The nanobody studied here covers a patch of helices and loops on a Clp protease N-terminal domain-containing protein from Alphaproteobacteria. The patch combines a loop containing glycine and serine, the basic residues just before it, and a C-terminal helix bearing both acidic and hydrophobic side chains. Every structure and binding outcome described here is a computational prediction, not a measurement.

Target sequence: MFGRLKQNFKDMGTIKTLCEAAERIANEAQQKVPGAEHFVLAALELPDGSAMRVFRKLGISREAFAEALREQHRADLRRAGVSEAVIAGSERGVPPLPRPTTLYNAAPSGESLLKGLAALRKRGVSGPLSGVHVLEVVLAMQHGPTIRAFGQLGRDPASVMAATESEMVLAA

Starting nanobody: QLQLVESGGGLVQAGGSMRLSCAASGTFFGRIMGWHRQAPGKQRELVAKIYGSSSVLDDSVKGRFTISRDNTKNTVYLQMNSLKVEDTAVYYCAALDGATNEWAYWGQGTQVTVSS

This is the structural model for those sequences.
Amino acid sequence: MFGRLKQNFKDMGTIKTLCEAAERIANEAQQKVPGAEHFVLAALELPDGSAMRVFRKLGISREAFAEALREQHRADLRRAGVSEAVIAGSERGVPPLPRPTTLYNAAPSGESLLKGLAALRKRGVSGPLSGVHVLEVVLAMQHGPTIRAFGQLGRDPASVMAATESEMVLAA
Amino acid sequence: QLQLVESGGGLVQAGGSMRLSCAASGTFFGRIMGWHRQAPGKQRELVAKIYGSSSVLDDSVKGRFTISRDNTKNTVYLQMNSLKVEDTAVYYCAALDGATNEWAYWGQGTQVTVSS
């Protein structure tokens, strides 16, 4: 019982840190709410270092991944019919036009990620909540900007999941 | 409650092979599963652990043993090749408790005896 109580306190602190960082990262990218992709960037900032070790195994820098996410976001805007002028303006601080599809689709969302993280103990996932768990939950969604960004960088979801699982079994 | 049942043990000659199975009566999705062994008069020791497609083996069995899992059958396997007399032990299947990070779920064990 005491072990579970200590783990829950650590996990709550980690979730708070993730939420604060993900909100900051999304706002810096001119987005009001964080998606799963912003939580992945937040996971790279966690002090446990596990998500960053996965990225090192894959040969991917945080900066390369962040740029891939920005390109995926621009691609999404183009698919929604946003003009190149508006896209360029939003990158210079001009507010983007509202879009009806921003939070309605089935793409990975911050809410789905947070629910997946909260459920980790019920599924028996080992160890304190860490960056590698964020990666596992997001990769399990099998779609969305994170998956496409890895693909843009030449890493398929299976290879990223394998690196994530290796980090998990070694940490145990 | 997760229950684990080992099978496949028995008597084998040195140099031989044997496969142990561990059937789970509940879900082990997201759990690190492992095989431990206890030789006569010795402490129980971890032999191998697995999560997803990734595994870690004790140095004493690397190159000879392989751990695998089949999620559709809720089963973990230990393939033991090039068996030595010192591999003689009771082999236990176990699962980590995610909340405590301790091996909290254990099977009854299966005897493996390697004769010279």
């Amino acid at each position: 019982m005491f072990g579970r109580l200590k783990q829950n306190f650590k996990d709550m602190g980690t979730i708070k840190t993730l939420c604060e960082a993900a909100e900051r990262i999304a706002n810096e990218a001119q987005q009001k709410v964080p998606g799963a992709e912003h939580f992945v960037l937040a996971a790279l900032e966690l002090p446990d270092g596990s998500a960053m070790r996965v990225f090192r195994k894959l040969g991917i820098s945080r900066e390369a991944f962040a740029e891939a996410l920005r390109e995926q976001h621009r691609a999404d805007l183009r698919r929604a019919g946003v003009s190149e002028a508006v896209i360029a303006g939003s990158e210079r601080g001009v507010p983007p036009l509202p879009r009806p599809t921003t939070l309605y689709n089935a793409a990975p969302s911050g809410e789905s990620l947070l629910k997946g993280l909260a459920a980790l103990r019920k599924r028996g996932v080992s160890g304190p909540l860490s960056g590698v768990h964020v990666l596992e939950v997001v990769l399990a969604m099998q779609h969305g900007p994170t998956i496409r960004a890895f693909g843009q960088l030449g890493r398929d979801p299976a290879s990223v999941m394998a690196a994530t699982e290796s980090e998990m079994v070694l940490a145990a | 409650q997760l229950q684990l049942v080992e099978s496949g043990g028995g008597l084998v000659q040195a140099g031989g092979s044997m496969r142990l199975s561990c059937a789970a009566s509940g879900t082990f999705f997201g759990r690190i599963m492992g095989w431990h062994r206890q030789a006569p008069g010795k402490q129980r020791e971890l032999v191998a652990k697995i999560y997803g497609s990734s595994s870690v083996l004790d140095d004493s069995v690397k190159g000879r043993f392989t751990i695998s899992r089949d999620n559709t059958k809720n089963t973990v396997y230990l393939q033991m090749n090039s068996l030595k007399v010192e591999d003689t032990a009771v082999y236990y299947c176990a699962a980590l408790d995610g909340a405590t990070n301790e091996w909290a779920y254990w099977g009854q064990g299966t005897q493996v005896t390697v004769s010279s």

In the starting model, the binder's CDR2 lies against the target's C-terminal helix, with binder Lys49 hydrogen-bonding to the backbone of target Val169 and Ala172. CDR1 and CDR3 meet the target's stretch from Arg121 to Ser126. Each variant is compared with the reference, the best design so far, initially the starting nanobody. Swapped residues always belong to the binder, and the residues they touch belong to the target.

In Ser54Ala+Leu96Asp, the CDR2 serine being replaced rests on Glu165 and Ser166 and hydrogen-bonds to the latter's backbone, while the CDR3 leucine grazes Gly124, Ser126 and Ala172. Introduced into the binder, the pair gives a predicted affinity that is severely compromised. No reliable binding geometry emerges. Placing a charge where leucine sat may be costly, but the swaps cannot be judged separately.

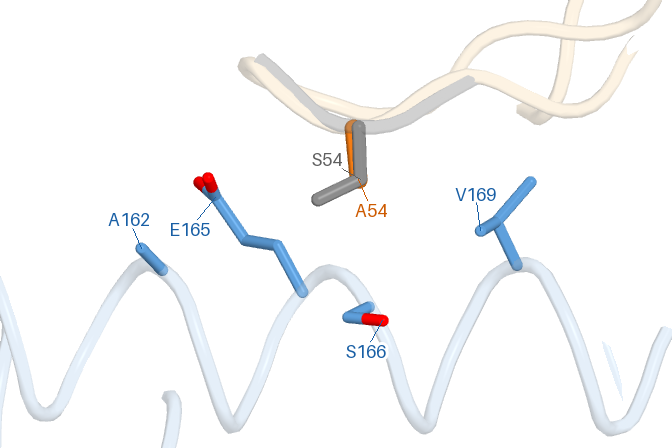
Ser54Ala beside target Glu165, Ser166 and Val169, with the old side chain gray, the new one orange and target residues blue. Throughout, dashed lines are the polar contacts of just the one model drawn; a bond that most other predictions lack is treated as absent in the text.

Gly30Gln+Gly52Arg replaces a CDR1 glycine that skims Arg123 through Ser126 and a CDR2 glycine that just reaches Glu165. Predicted affinity stays about the same, so neither swap is kept. Gln30 rests against Arg123 and Val125, and Arg52 forms a salt bridge with Glu136 while leaning on Glu165. However, Arg52 also approaches the positive Arg123, and binder Ser53 loses its backbone hydrogen bond to Glu165, so gains and costs may cancel.

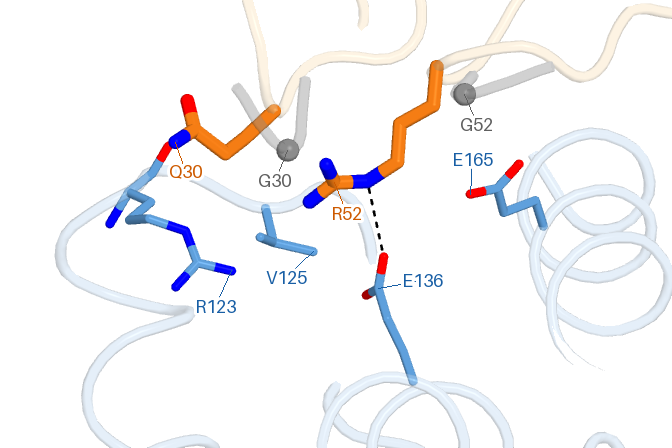
Gly30Gln+Gly52Arg with target Arg123, Val125, Glu136 and Glu165.

Ser54Gly+Gly98Asn alters the serine on Glu165 and Ser166 and a CDR3 glycine whose backbone hydrogen-bonds to Arg121. With these swaps, the binder is expected to bind far less avidly. It takes up no dependable position. Adding or removing glycine changes which shapes a backbone can adopt, so either loop could be disturbed.

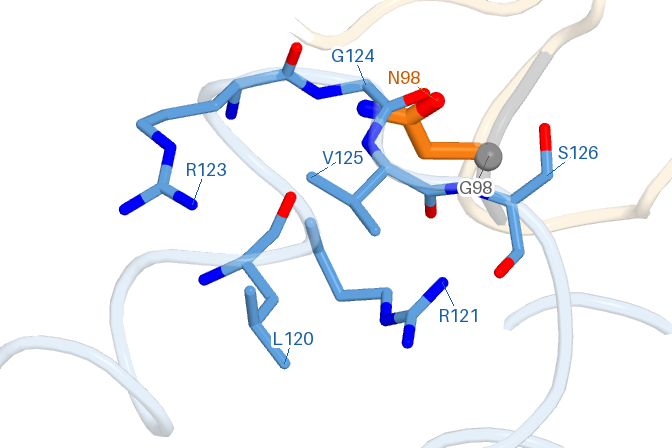
Gly98Asn laid onto the reference pose, near target Arg121, Gly124 and Ser126.

Gly30Ser+Ser53Phe changes the glycine beside the target loop and CDR2's Ser53, which hydrogen-bonds to Glu165 through both backbone and side chain. The computed verdict for binding is heavy impairment. The complex is too uncertain to read, though phenylalanine would be a bulky, nonpolar replacement for a hydroxyl facing a carboxylate.

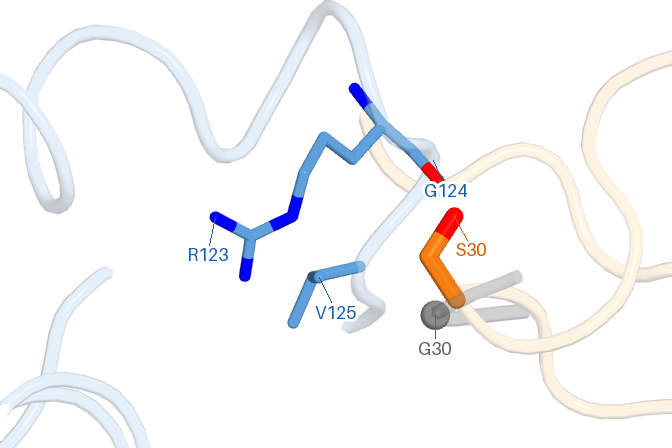
Gly30Ser laid onto the reference pose, near target Arg123, Gly124 and Val125.

Tyr51Phe+Val56Ile makes two conservative swaps in CDR2. Tyr51 hydrogen-bonds to Glu136 and nestles among that residue, Glu165, Met168 and Val169, while Val56 touches Val169 and Leu170. In a word, the prediction is worse, and by a wide margin. No trustworthy pose is found. Phenylalanine lacks the hydroxyl that bonds to Glu136, but the larger isoleucine could also contribute.

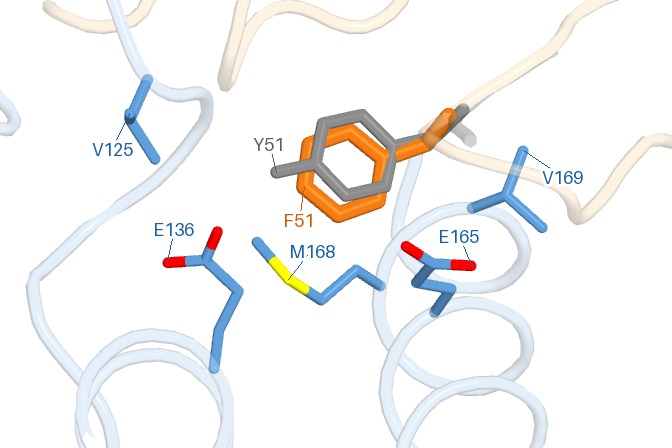
Tyr51Phe among target Glu136, Glu165, Met168 and Val169.

Gly30Tyr+Ser53Tyr puts aromatic rings in place of the glycine near Arg123 and the serine bonded to Glu165. All told, this variant is predicted to bind much more weakly. Its placement is unresolved. Both variants with a ring at position 53 fare badly, which suggests limited room there, although both also alter position 30.

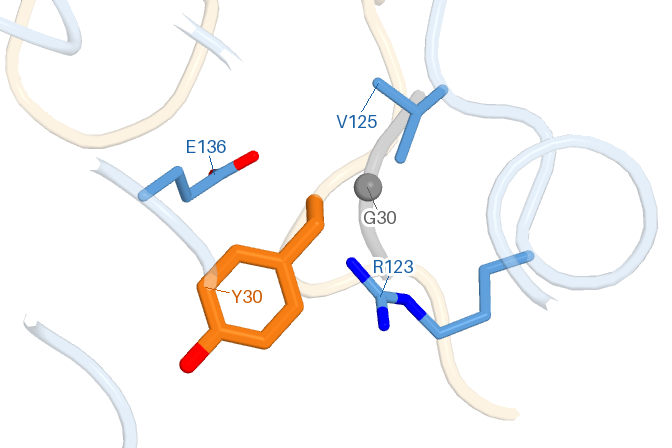
Gly30Tyr laid onto the reference pose, near target Arg123, Val125 and Glu136.

Phe29Tyr+Asn101Thr involves CDR1's Phe29, which brushes Arg123, and CDR3's Asn101, which brushes Ser126 and Gly127. Once introduced, the swaps leave modelled affinity essentially conserved, and the reference stands. Tyr29 settles more firmly on Arg123, Thr101 stays marginal, and binder Ile32 loses contact with Ser126. Such small trades at the rim probably count for little.

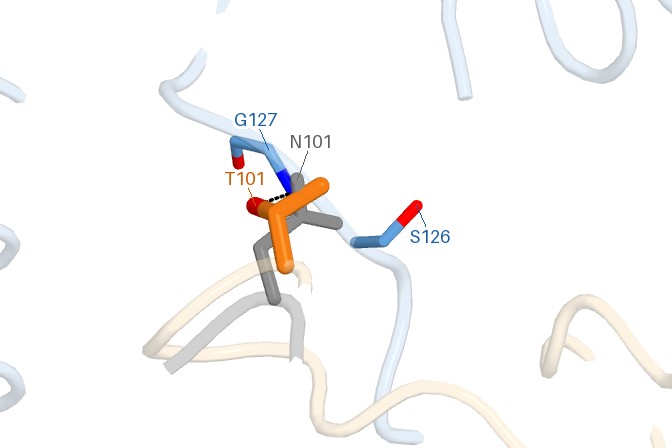
Asn101Thr beside target Ser126 and Gly127.

Ser53Asn+Asn101Pro replaces the serine bonded to Glu165 and the asparagine near Ser126 and Gly127. Predicted affinity for this variant stays roughly level, and the starting nanobody remains the reference. Asn53 keeps only the backbone bond to Glu165, Pro101 makes no lasting contact, and binder Thr100 now touches Gly3. The serine hydroxyl thus seems dispensable, making bulk a likelier problem for the earlier rings.

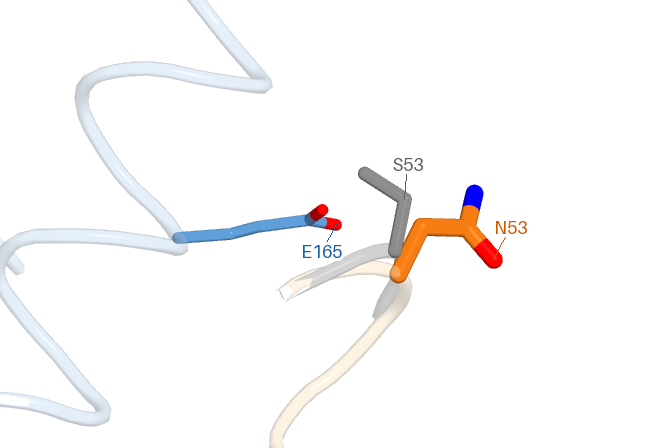
Ser53Asn beside target Glu165.

Ser54Ala+Ala99Tyr changes the serine bonded to the Ser166 backbone and a CDR3 alanine resting on Arg4. With this pair, the binder is predicted to bind far more avidly, and it becomes the reference. Ala54 gives up the hydrogen bond but still sits on Glu165 and Ser166, while Tyr99 reaches both Arg4 and Arg121. Aromatic rings lie well against arginine, a plausible source of the gain, though neither swap is tested alone. Alanine's acceptability here also points toward Leu96Asp as the trouble in the first variant.

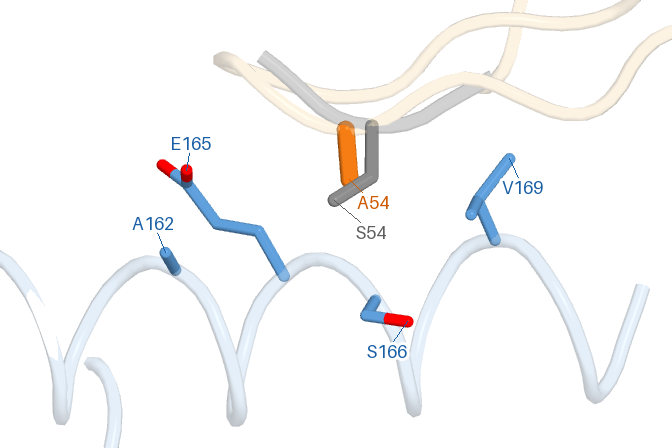
Ser54Ala with target Ala162, Glu165, Ser166 and Val169.

On this new reference, Tyr51Phe+Ser55Thr alters the tyrosine bonded to Glu136 and a CDR2 serine that grazes Val169. The predicted verdict is a large impairment. No convincing complex forms, and the missing tyrosine hydroxyl is again a suspect.

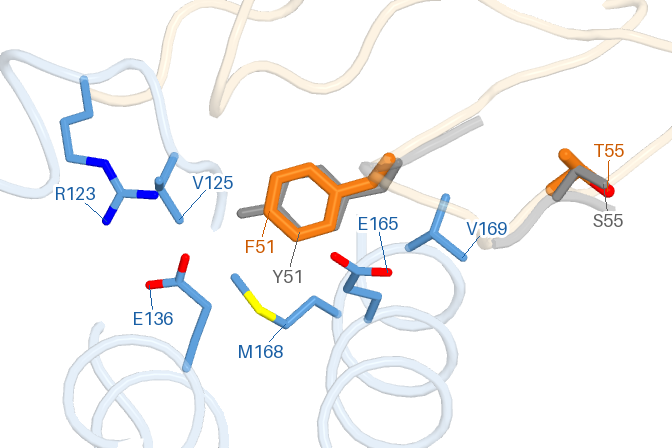
Tyr51Phe+Ser55Thr with target Glu136, Glu165, Met168 and Val169.

Gly30Asn+Tyr51Phe pairs the same tyrosine swap with a change at Gly30, whose backbone now hydrogen-bonds to that of Val125. Summed up briefly, computed binding is much worse. Without a settled pose, contacts cannot show whether the glycine or the hydroxyl matters more.

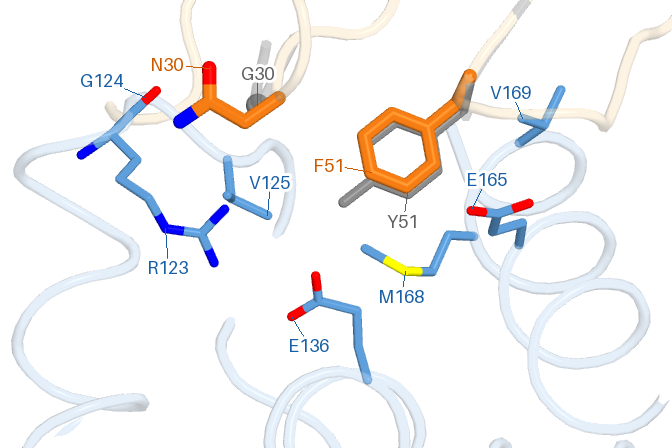
Gly30Asn+Tyr51Phe with target Arg123, Val125, Glu136 and Met168.

Gly52Arg+Ser55Thr replaces two CDR2 residues in light contact with Glu165 and Val169, respectively. All told, the variant is modelled to bind more strongly, and both swaps join the reference. Arg52 forms a salt bridge with Glu136 and lies against Glu165, while Thr55 has no persistent contact. Elsewhere, Phe29 gains contact with Arg123, Ala54 with Val169, and Asp97 hydrogen-bonds to Ser126. Lost are the Gly30 bond to Val125, the Ile32 contact with Val169 and the Ser53 side-chain bond to Glu165. The salt bridge may pay off this time because Arg52 avoids the close approach to Arg123 seen alongside Gly30Gln.

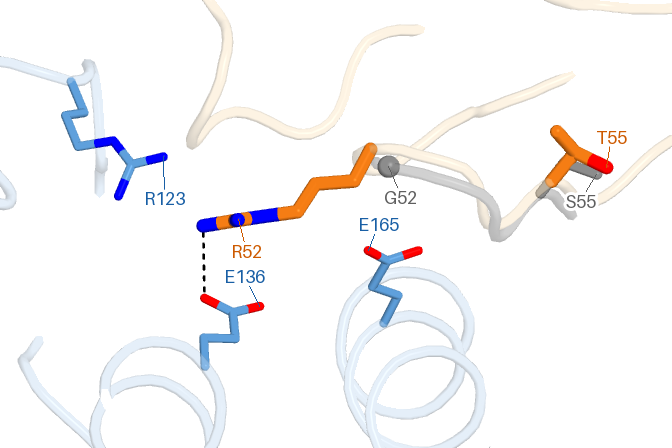
Gly52Arg+Ser55Thr with target Arg123, Glu136 and Glu165.

Gly30Asn+Tyr51Phe returns on the updated reference, where Gly30 bonds to the backbone of Arg123 and Tyr51 still bonds to Glu136. Introduced here, it gives a sharply compromised predicted affinity. No reliable arrangement appears, so having Arg52 available for Glu136 seems insufficient to compensate.

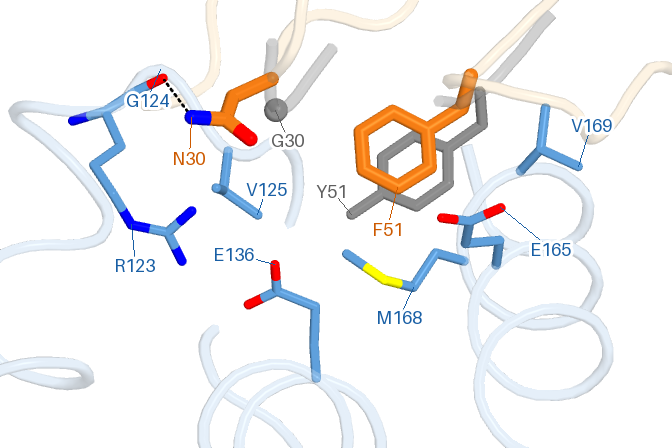
Gly30Asn+Tyr51Phe near target Arg123, Gly124, Glu136 and Val169.

Met33Val+Tyr51Phe changes a CDR1 methionine with no regular target contact, along with the tyrosine facing Glu136. Predicted affinity goes down steeply. The binder cannot be placed with confidence. Valine might reshape CDR1 indirectly, but the recurring tyrosine swap is the simpler explanation.

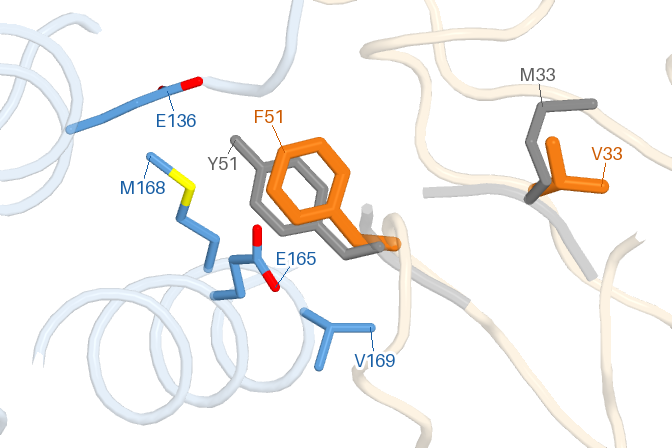
Met33Val+Tyr51Phe with target Glu136, Glu165, Met168 and Val169.

Arg31Asn+Tyr51Phe replaces a CDR1 arginine lying on Ser126 and the same tyrosine. With these swaps, the binder is expected to hold the target far less avidly, leaving the reference unchanged. Again there is no credible pose. Tyr51Phe is never tested alone, but its poor showing with every partner strongly suggests that the hydroxyl anchors the interface.

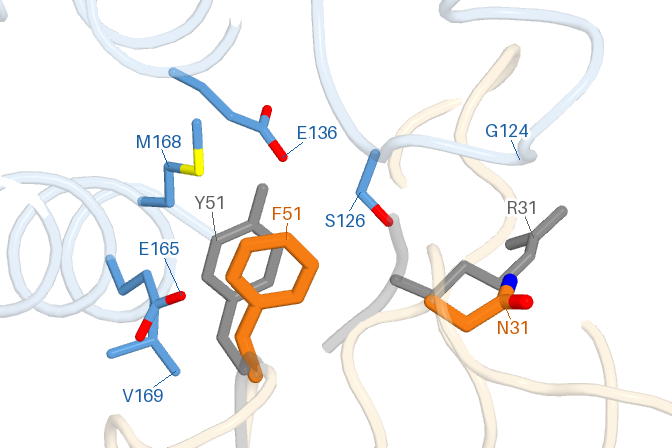
Arg31Asn+Tyr51Phe with target Gly124, Ser126, Glu136 and Met168.

The best design overall carries Gly52Arg+Ser54Ala+Ser55Thr+Ala99Tyr. It is predicted to bind far better than the starting nanobody, with moderate confidence in the modelled interface.

Final sequence: QLQLVESGGGLVQAGGSMRLSCAASGTFFGRIMGWHRQAPGKQRELVAKIYRSATVLDDSVKGRFTISRDNTKNTVYLQMNSLKVEDTAVYYCAALDGYTNEWAYWGQGTQVTVSS

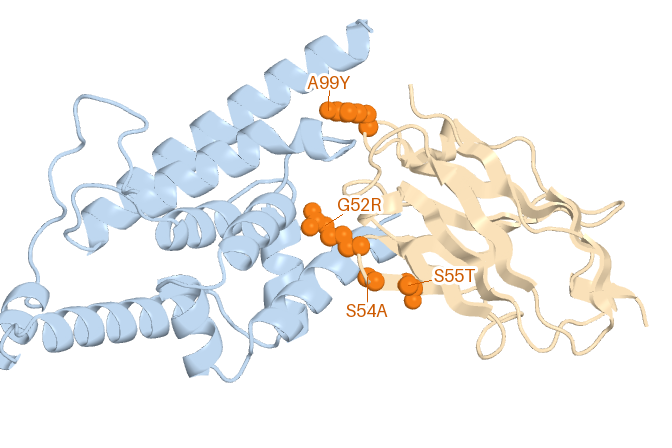
The final complex, with the target pale blue, the binder pale orange and side chains that differ from the start as orange spheres.

For this target, the predictions favor a binder that engages Glu136 with a hydrogen-bonding tyrosine at position 51 and an arginine at 52, kept clear of target Arg123. Along the target's C-terminal helix, they favor Lys49 bonding to the backbone, a modest polar residue at 53, and compact Ala54 and Val56 against Val169. On the loop side, the favored binder has Gly30 bonding to Arg123, Asp97 and Gly98 bonding to Ser126, and a tyrosine at 99, which in the final model hydrogen-bonds to Arg121 and lies against Gln7 and Ser126 through Pro128. Binder positions 29 and 101 appear tolerant of the swaps tried. The predictions argue most consistently against removing the Tyr51 hydroxyl, and more tentatively against aromatic bulk at 53, aspartate at 96, and glycine at 54 combined with asparagine at 98.